# Editing a Nanobody Against a Lipoprotein

Target lipoprotein: MTHSTFSWKALLVTAALTLPTLAFAAEPAMTQNGLLVDHSGKTLYTFDKDADGKSVCKDQCATNWPPLKAESTDKSMGDWTVITRDDQTSQWAYKGKPVYTYKDDHKAGDKSGDGKGGAWHVIKP

Starting nanobody, numbered sequentially along its chain: DVQLVESGGGLVQAGGSLRLSCAASGFTFSSSNMYWGRQAPGKGREWVSGIFGESGNTAYASSVKGRFTISRDNAKNTLYLQMNNLKPEDTALYYCAKPVRGDSGRAGGSAEYYWGQGTQVTVSS

Predicted starting complex, target first:
Amino acid sequence: MTHSTFSWKALLVTAALTLPTLAFAAEPAMTQNGLLVDHSGKTLYTFDKDADGKSVCKDQCATNWPPLKAESTDKSMGDWTVITRDDQTSQWAYKGKPVYTYKDDHKAGDKSGDGKGGAWHVIKP
Amino acid sequence: DVQLVESGGGLVQAGGSLRLSCAASGFTFSSSNMYWGRQAPGKGREWVSGIFGESGNTAYASSVKGRFTISRDNAKNTLYLQMNNLKPEDTALYYCAKPVRGDSGRAGGSAEYYWGQGTQVTVSS
Repeated sequence: MTHSTFSWKALLVTAALTLPTLAFAAEPAMTQNGLLVDHSGKTLYTFDKDADGKSVCKDQCATNWPPLKAESTDKSMGDWTVITRDDQTSQWAYKGKPVYTYKDDHKAGDKSGDGKGGAWHVIKP
Repeated sequence: DVQLVESGGGLVQAGGSLRLSCAASGFTFSSSNMYWGRQAPGKGREWVSGIFGESGNTAYASSVKGRFTISRDNAKNTLYLQMNNLKPEDTALYYCAKPVRGDSGRAGGSAEYYWGQGTQVTVSS
């Protein structure tokens, strides 16, 4: 009587599971009451003077309308892309338009920037 | 110690409904932003919904808008996700989350949130 036996040596691989850090592949915004908001509930805006996927909002403009910050390693996702600003920082764009918050919106749901200068608009996705 | 424990997952046919719960402890629940996220096999984790602590406003990812409803019961320290009209693409491990700090305006970066262990939702066609 011969049984086929094979030796299972070292099947216990105590490999540290180098699971990739759970990549958080999330869009930078959600929808609240039909408007795009960031993950703190701050209302998001576009600027009519931006063109060709480039932000012209710099200096005091960017102080008043902080760009929706991206990291240089963030990847495009659906309608969301990452653009590089003139100062080499990264900003989110939605459907090709750079996206901002407004400094005087203090609480989730505020949208006091809508229509400012005839050029700033909330975003209906 | 912050603890988040999800429950209510299971197997359901397309078109069906499930209600997820997240039992929370170790922080002031009523004032915290709370979120649901999910991770499908082979994909990064994505946001599903949020409820903002001070305003009570709610926000949703475009993929679940109109089908899912986030809510909270502050007396029970419990976050809920009602999921209706489920689709096979909703199959994922669902997590509740709370910011490590009082707010988080940046999407991504799972190290900035406390996450539960998750509850599996499987939608069969």

All structures and effects on binding were computed from a model's assessment of the interface, not measured.

## The CDR loops around target His39 and Gln32

In step 1, N33Y+A107Y greatly decreased the binder's predicted affinity. Binder Asn33, in CDR1, had only grazed target His39 and Ser40, while Ala107, in CDR3, had rested against target Pro28 and His39. With two tyrosines, the nanobody could not be placed reliably. Crowding was a plausible cause, but neither edit could be singled out.

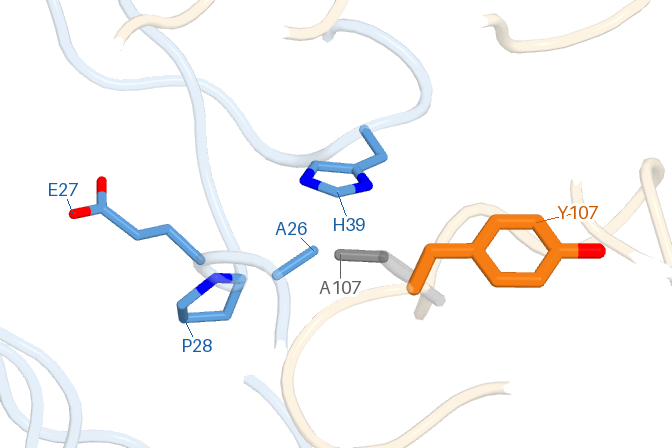
A107Y is shown near target Ala26, Glu27, Pro28 and His39, with the old side chain gray, the new one orange and target residues blue. In every panel, a dashed line is a polar contact in that particular model; the text goes by what most predictions agree on, which may be fewer bonds.

Versus the working design, still the starting sequence, A59L+G109R was predicted to bind far worse in step 2. Binder Ala59, in CDR2, had fitted against Met30 and Gln32 on a target strand, and Gly109, in CDR3, had brushed target Phe24. No dependable complex emerged, suggesting that at least one site could not accommodate its larger side chain.

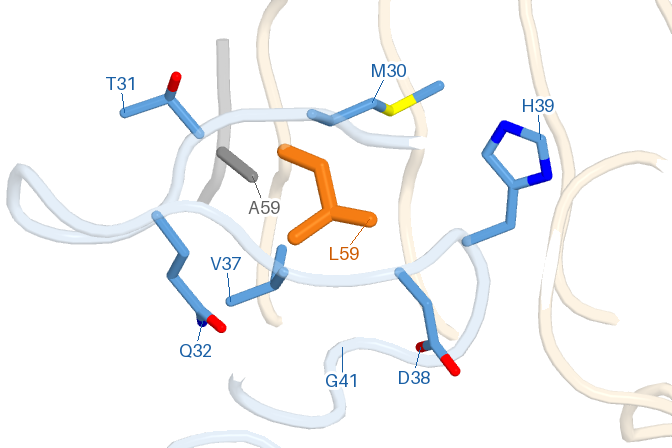
A59L is shown with target Met30, Thr31, Gln32 and nearby residues.

In step 3, the S55T+N57F variant engaged the target less strongly in the model than the working design did. In CDR2, Ser55 had skimmed target Ala108 and Asn57 had leaned on target Gln32. The variant's placement was uncertain. A phenyl ring may have suited the polar glutamine poorly, although the threonine could also have contributed.

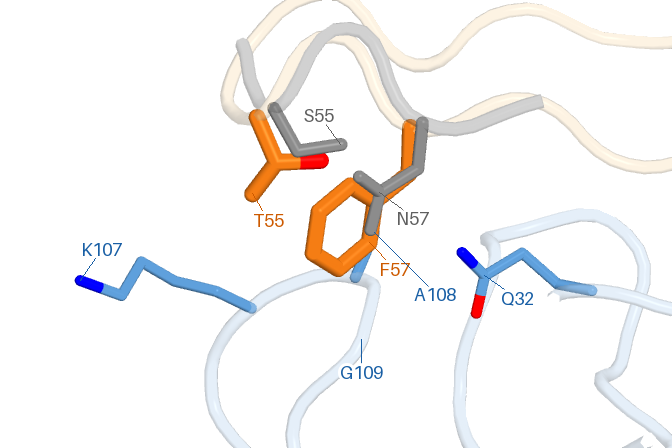
S55T+N57F is shown with target Gln32, Lys107, Ala108 and Gly109.

Step 4 turned to F29I+N57D, which hurt predicted binding. Binder position 29, in CDR1, had no lasting target contact before or after. Asp57 stayed against target Gln32 and added a hydrogen bond to it, while binder Lys65 reached target Thr31. These gains did not explain the decline.

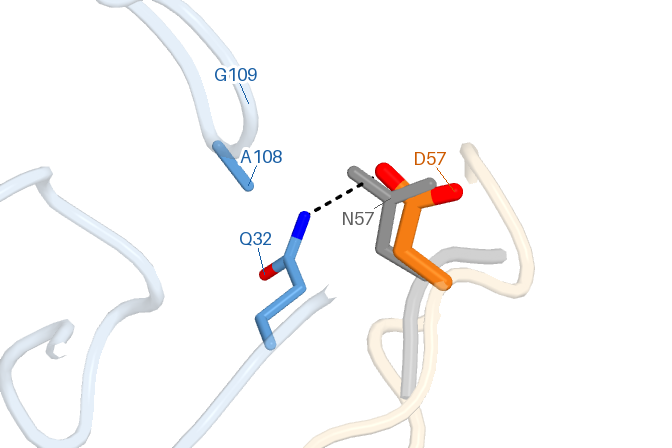
N57D is shown with target Gln32, Ala108 and Gly109.

In step 5, the Y35A variant appeared in the prediction to bind far less strongly than the working design. Binder Tyr35, in CDR1, had lain against target Met30 and hydrogen-bonded to the backbone of target His39. Alanine offered neither ring nor hydroxyl, and no clear binding mode remained, implying that the tyrosine was an anchor.

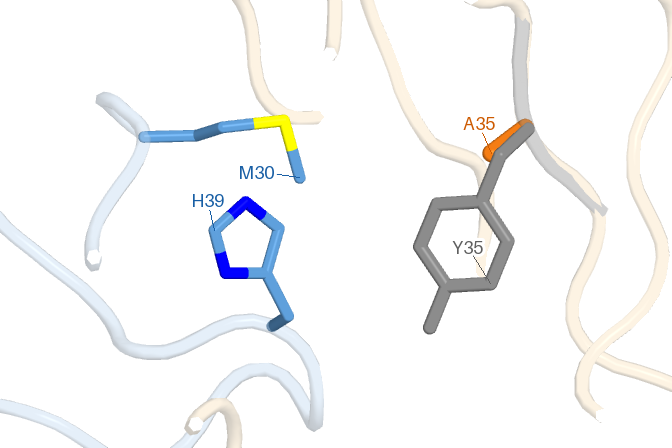
Y35A, laid onto the earlier design's pose, is shown with target Met30 and His39.

In step 6, N33Y+T58P increased the binder's predicted affinity. Tyr33 settled against target Ser40, which asparagine had scarcely reached. Pro58, like the threonine before it, only brushed target Thr31 and Gln32, but may have stiffened CDR2. Binder Lys65 gained contact with target Thr31, while binder Trp47, Asn57 and Ala107 lost their packing against target Ala26, Gln32 and Pro28, respectively. The credit could not be divided, and both edits entered the working design.

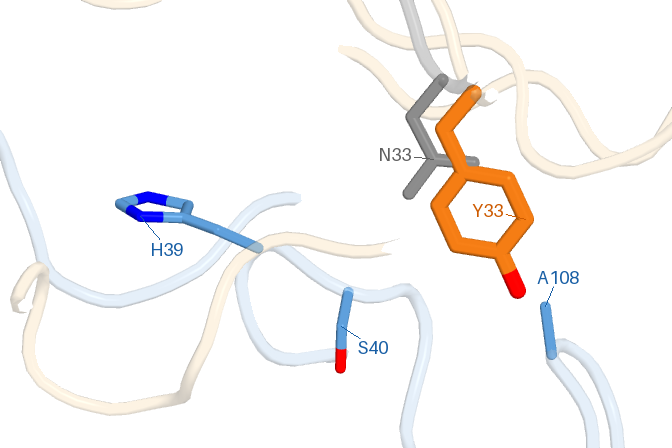
N33Y is shown with target His39, Ser40 and Ala108.

## The aromatic residues and their surroundings

Against this new working design, M34L was predicted to bind about equally well in step 7. Neither side chain at this CDR1 position, which usually faces the nanobody's core, held a target contact. The pose shifted: binder Glu46 met target Ala26 and binder Asn57 pressed against target Gln32, while binder Phe52 left target His39. The edit was set aside.

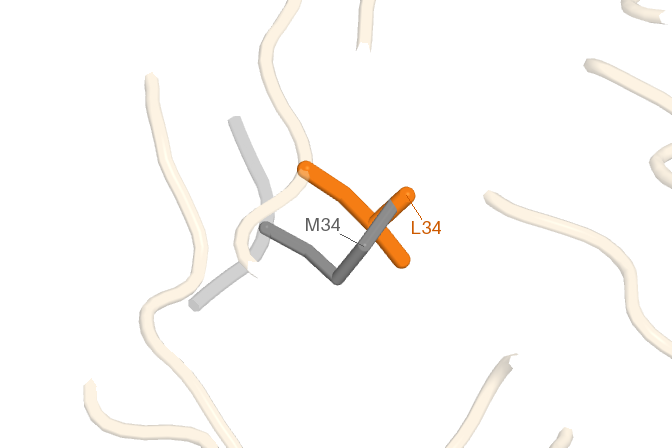
M34L is shown with no target residue close enough to be drawn.

In step 8, the F52W+A59Q variant was computed to engage the target far less strongly than the working design did. Binder Phe52, in CDR2, had covered the target loop residues His39, Ser40, Gly41 and Ala108, with binder Ala59 against target Met30 and Gln32. Enlarging both left the complex unresolved, perhaps because one or both already fitted snugly.

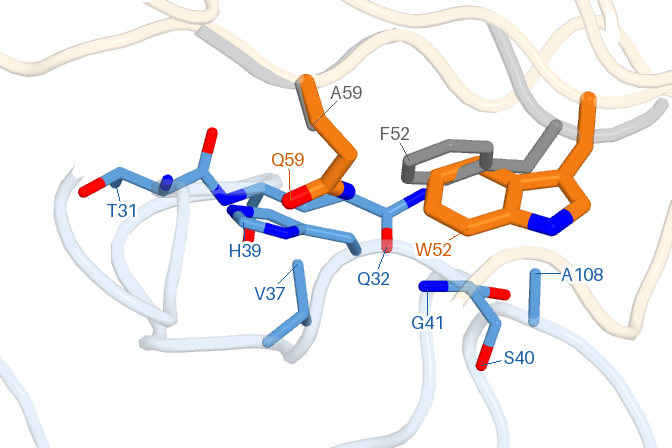
F52W+A59Q, laid onto the earlier design's pose, is shown with target residues including Gln32, His39, Ser40 and Ala108.

Step 9 brought F52S alone, and it severely hurt predicted binding. The model no longer settled on a position for the nanobody. A small, polar serine presumably could not replace the broad surface that the phenyl ring had presented to target His39, Ser40, Gly41 and Ala108.

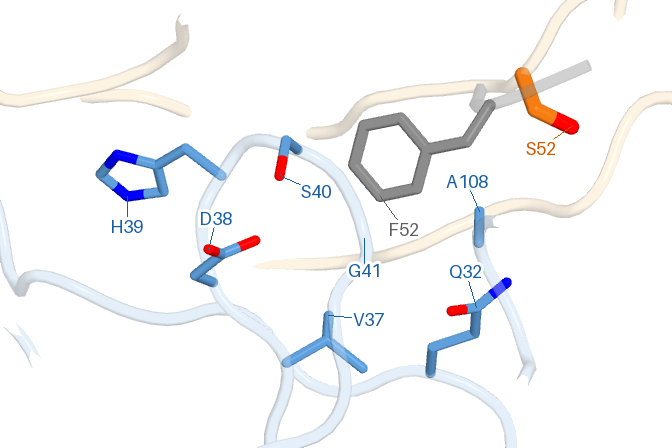
F52S, laid onto the earlier design's pose, is shown with target residues including His39, Ser40, Gly41 and Ala108.

In step 10, the model suggested that Y33N+P58I bound far less strongly than the working design. Binder Asn33 lost the tyrosine's contact with target Ser40, while Ile58 remained at the fringe of target Thr31 and Gln32. In a shifted pose, binder Asn57 hydrogen-bonded to the backbone of target Ala108, and binder Ala107 met target Leu68. These new contacts evidently did not make up for replacing the aromatic ring, the rigid proline, or both.

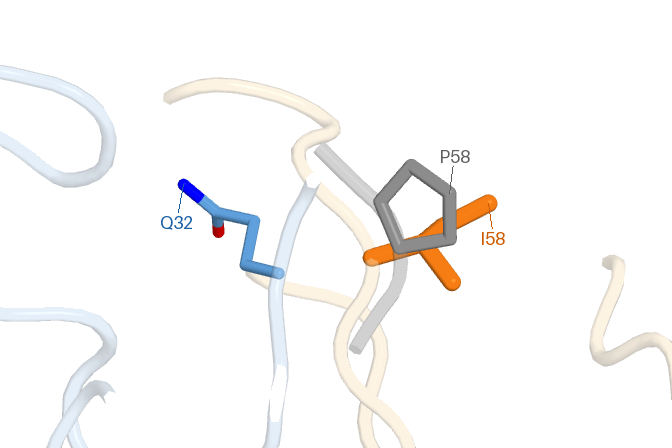
P58I is shown with target Gln32.

In step 11, G108Y sharply decreased the binder's computed affinity. Gly108, in CDR3, had lightly touched target Lys69, whereas the tyrosine lay against target Pro28. That added packing did not account for the loss, though the loop may have needed glycine's backbone freedom.

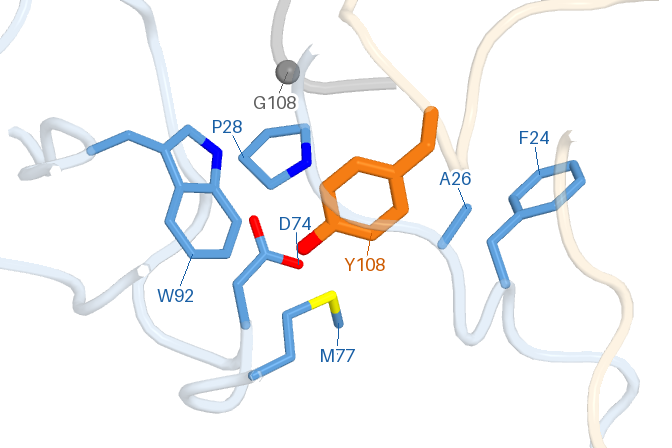
G108Y is shown with target residues including Phe24, Ala26 and Pro28, with the old binder laid onto the new pose.

Versus the working design, Y35N+F52G was expected to bind far worse in step 12. Binder Tyr35 had supplied a hydrogen bond to the backbone of target His39, and binder Phe52 had spread over the same loop. Without the two rings, no trustworthy arrangement was found, consistent with their separate removal in steps 5 and 9.

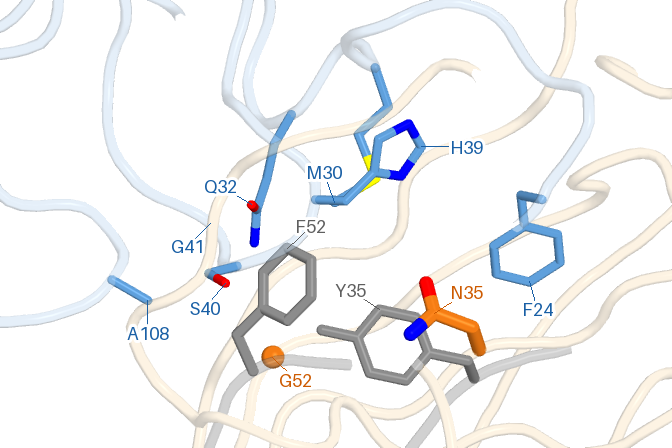
Y35N+F52G is shown with target residues including Met30, His39, Ser40 and Gly41.

## CDR2 along the target strand

In step 13, the A59S variant engaged the target far less strongly in the model than the working design did. Binder Ala59 had tucked against target Met30 and Gln32, and a single added hydroxyl left the docking uncertain. The site probably had little room, or no hydrogen-bond partner for a buried polar group.

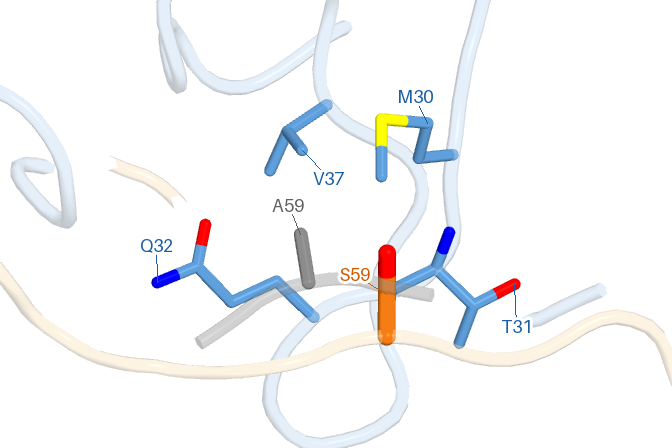
A59S is shown with target Met30, Thr31, Gln32 and Val37.

Step 14 turned to M34L+N57G, which helped predicted binding. Binder Leu34 made no persistent target contact, and Gly57 kept the backbone hydrogen bond that Asn57 had made to target Gln32. As the pose moved, binder Glu46 reached target Ala26, and binder Phe52 exchanged target His39 for Gln32. Since M34L alone had been neutral, the gain probably came from glycine, alone or with leucine, perhaps by letting CDR2 turn more easily. Both edits were carried forward.

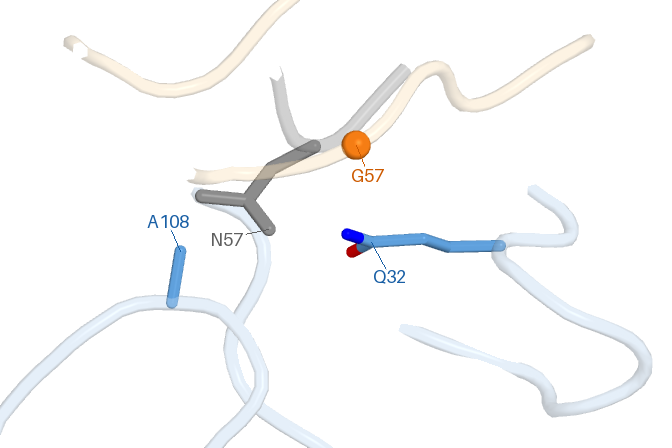
N57G is shown with target Gln32 and Ala108.

In step 15, the G50A variant appeared in the prediction to bind more strongly than the working design. Binder Gly50 had hardly reached target Met30, but alanine's methyl group nestled against that hydrophobic side chain, plausibly filling a small gap. The pose adjusted, and binder Phe52 gained target Val37 and recovered His39. Ala50 joined the working design.

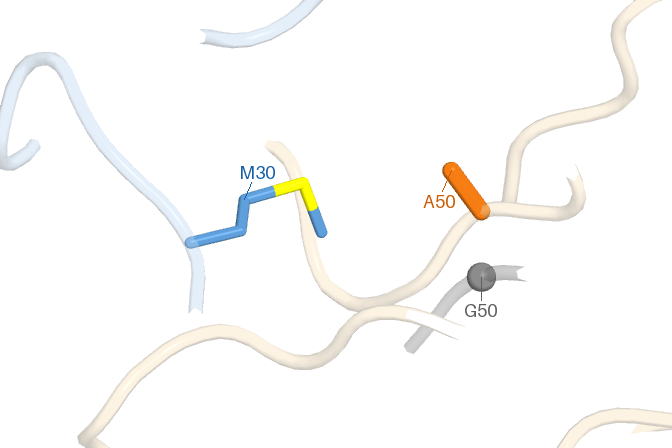
G50A is shown with target Met30.

## The rim near target Ser40

In step 16, Y33N+S110G left the binder's predicted affinity essentially unaltered and was not kept. Binder Asn33 only grazed target Ser40, and position 110, in CDR3, had no stable contact either way. A shift in pose let the backbones of binder Gly56 and Pro58 hydrogen-bond to target Gln32, possibly offsetting the lost packing. Tyr33 thus looked dispensable in this setting.

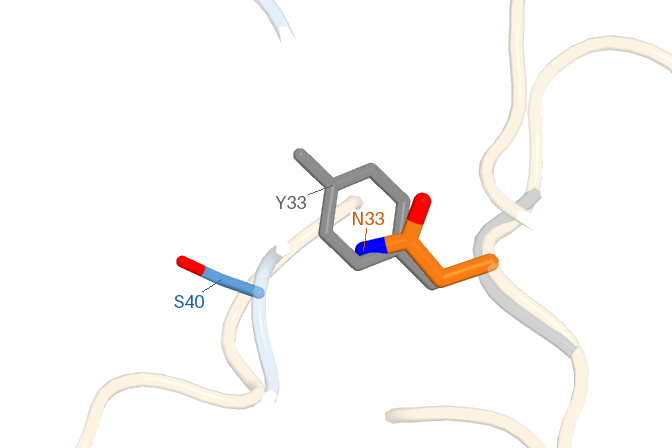
Y33N is shown with target Ser40, with the old binder laid onto the new pose.

Versus the working design, G105V was modelled to bind about equally well in step 17. Valine at this CDR3 position turned a glancing contact with target Ser40 into a close one, but a hydrophobic group probably gained little against a small polar residue. Gly105 was retained.

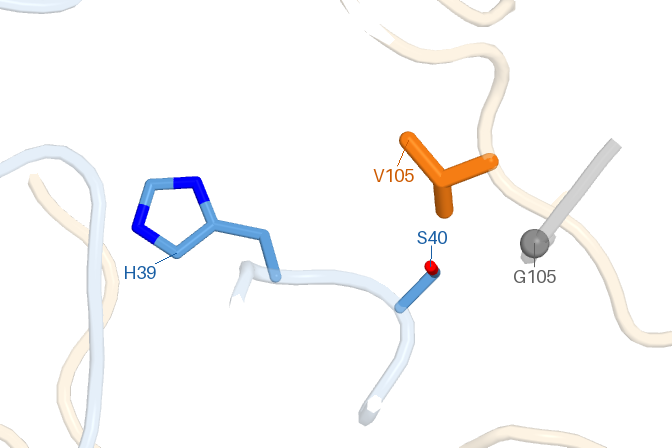
G105V is shown with target His39 and Ser40.

In step 18, the G105E+A111F variant was predicted to engage the target about as strongly as the working design did. Binder Glu105, like glycine, merely skimmed target Ser40, and position 111 formed no regular contact as alanine or phenylalanine. Both CDR3 sites seemed peripheral, and neither edit was adopted.

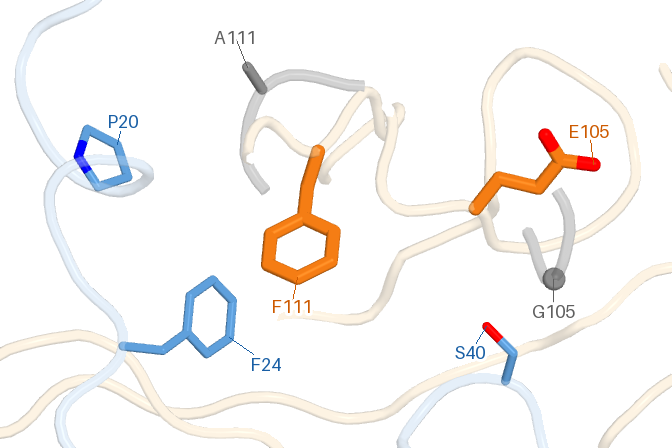
G105E+A111F is shown with target Pro20, Phe24 and Ser40.

## The whole interface

The best design came from step 15 and carried N33Y+M34L+G50A+N57G+T58P. It was predicted to bind far better than the starting nanobody, with a confidently modelled interface.

Final sequence: DVQLVESGGGLVQAGGSLRLSCAASGFTFSSSYLYWGRQAPGKGREWVSAIFGESGGPAYASSVKGRFTISRDNAKNTLYLQMNNLKPEDTALYYCAKPVRGDSGRAGGSAEYYWGQGTQVTVSS

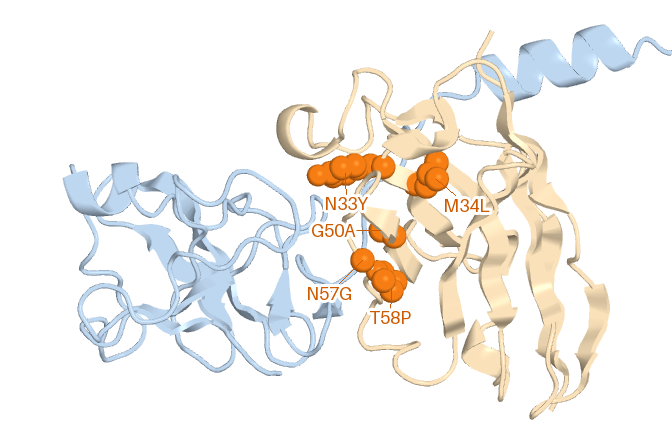
The final complex is shown with the target pale blue, the binder pale orange and side chains that differ from the start as orange spheres.

The predictions favored two aromatic anchors on the binder. Tyr35 hydrogen-bonded to the backbone of target His39, and Phe52 spanned target Gln32, Val37, His39, Ser40, Gly41 and Ala108. Along the target strand they favored compact binder residues: Ala50 against Met30, Ala59 against Met30 and Gln32, and Gly57 bonding through its backbone to Gln32. Pro58 and Tyr33 arrived together, and the tyrosine later appeared replaceable.

The framework also contributed contacts, although no edit tested them. Binder Arg45 paired backbone to backbone with target Ala23 and Ala25, as binder Tyr60 did with target Thr31. Binder Trp47 lay against target Phe24, Met30 and His39, with binder Trp115 also on Phe24. Binder Glu46 met target Ala26, and binder Ser62 hydrogen-bonded to target Glu27.

The predictions disfavored every variant that replaced binder Tyr35, Phe52 or Ala59, and every one with a bulky residue at binder positions 107 to 109, though only G108Y isolated the latter effect. Edits at binder positions 105, 110 and 111 seemed to matter little. Overall, they favored aromatic rings on the target's His39 loop and small, closely fitting residues against its strand.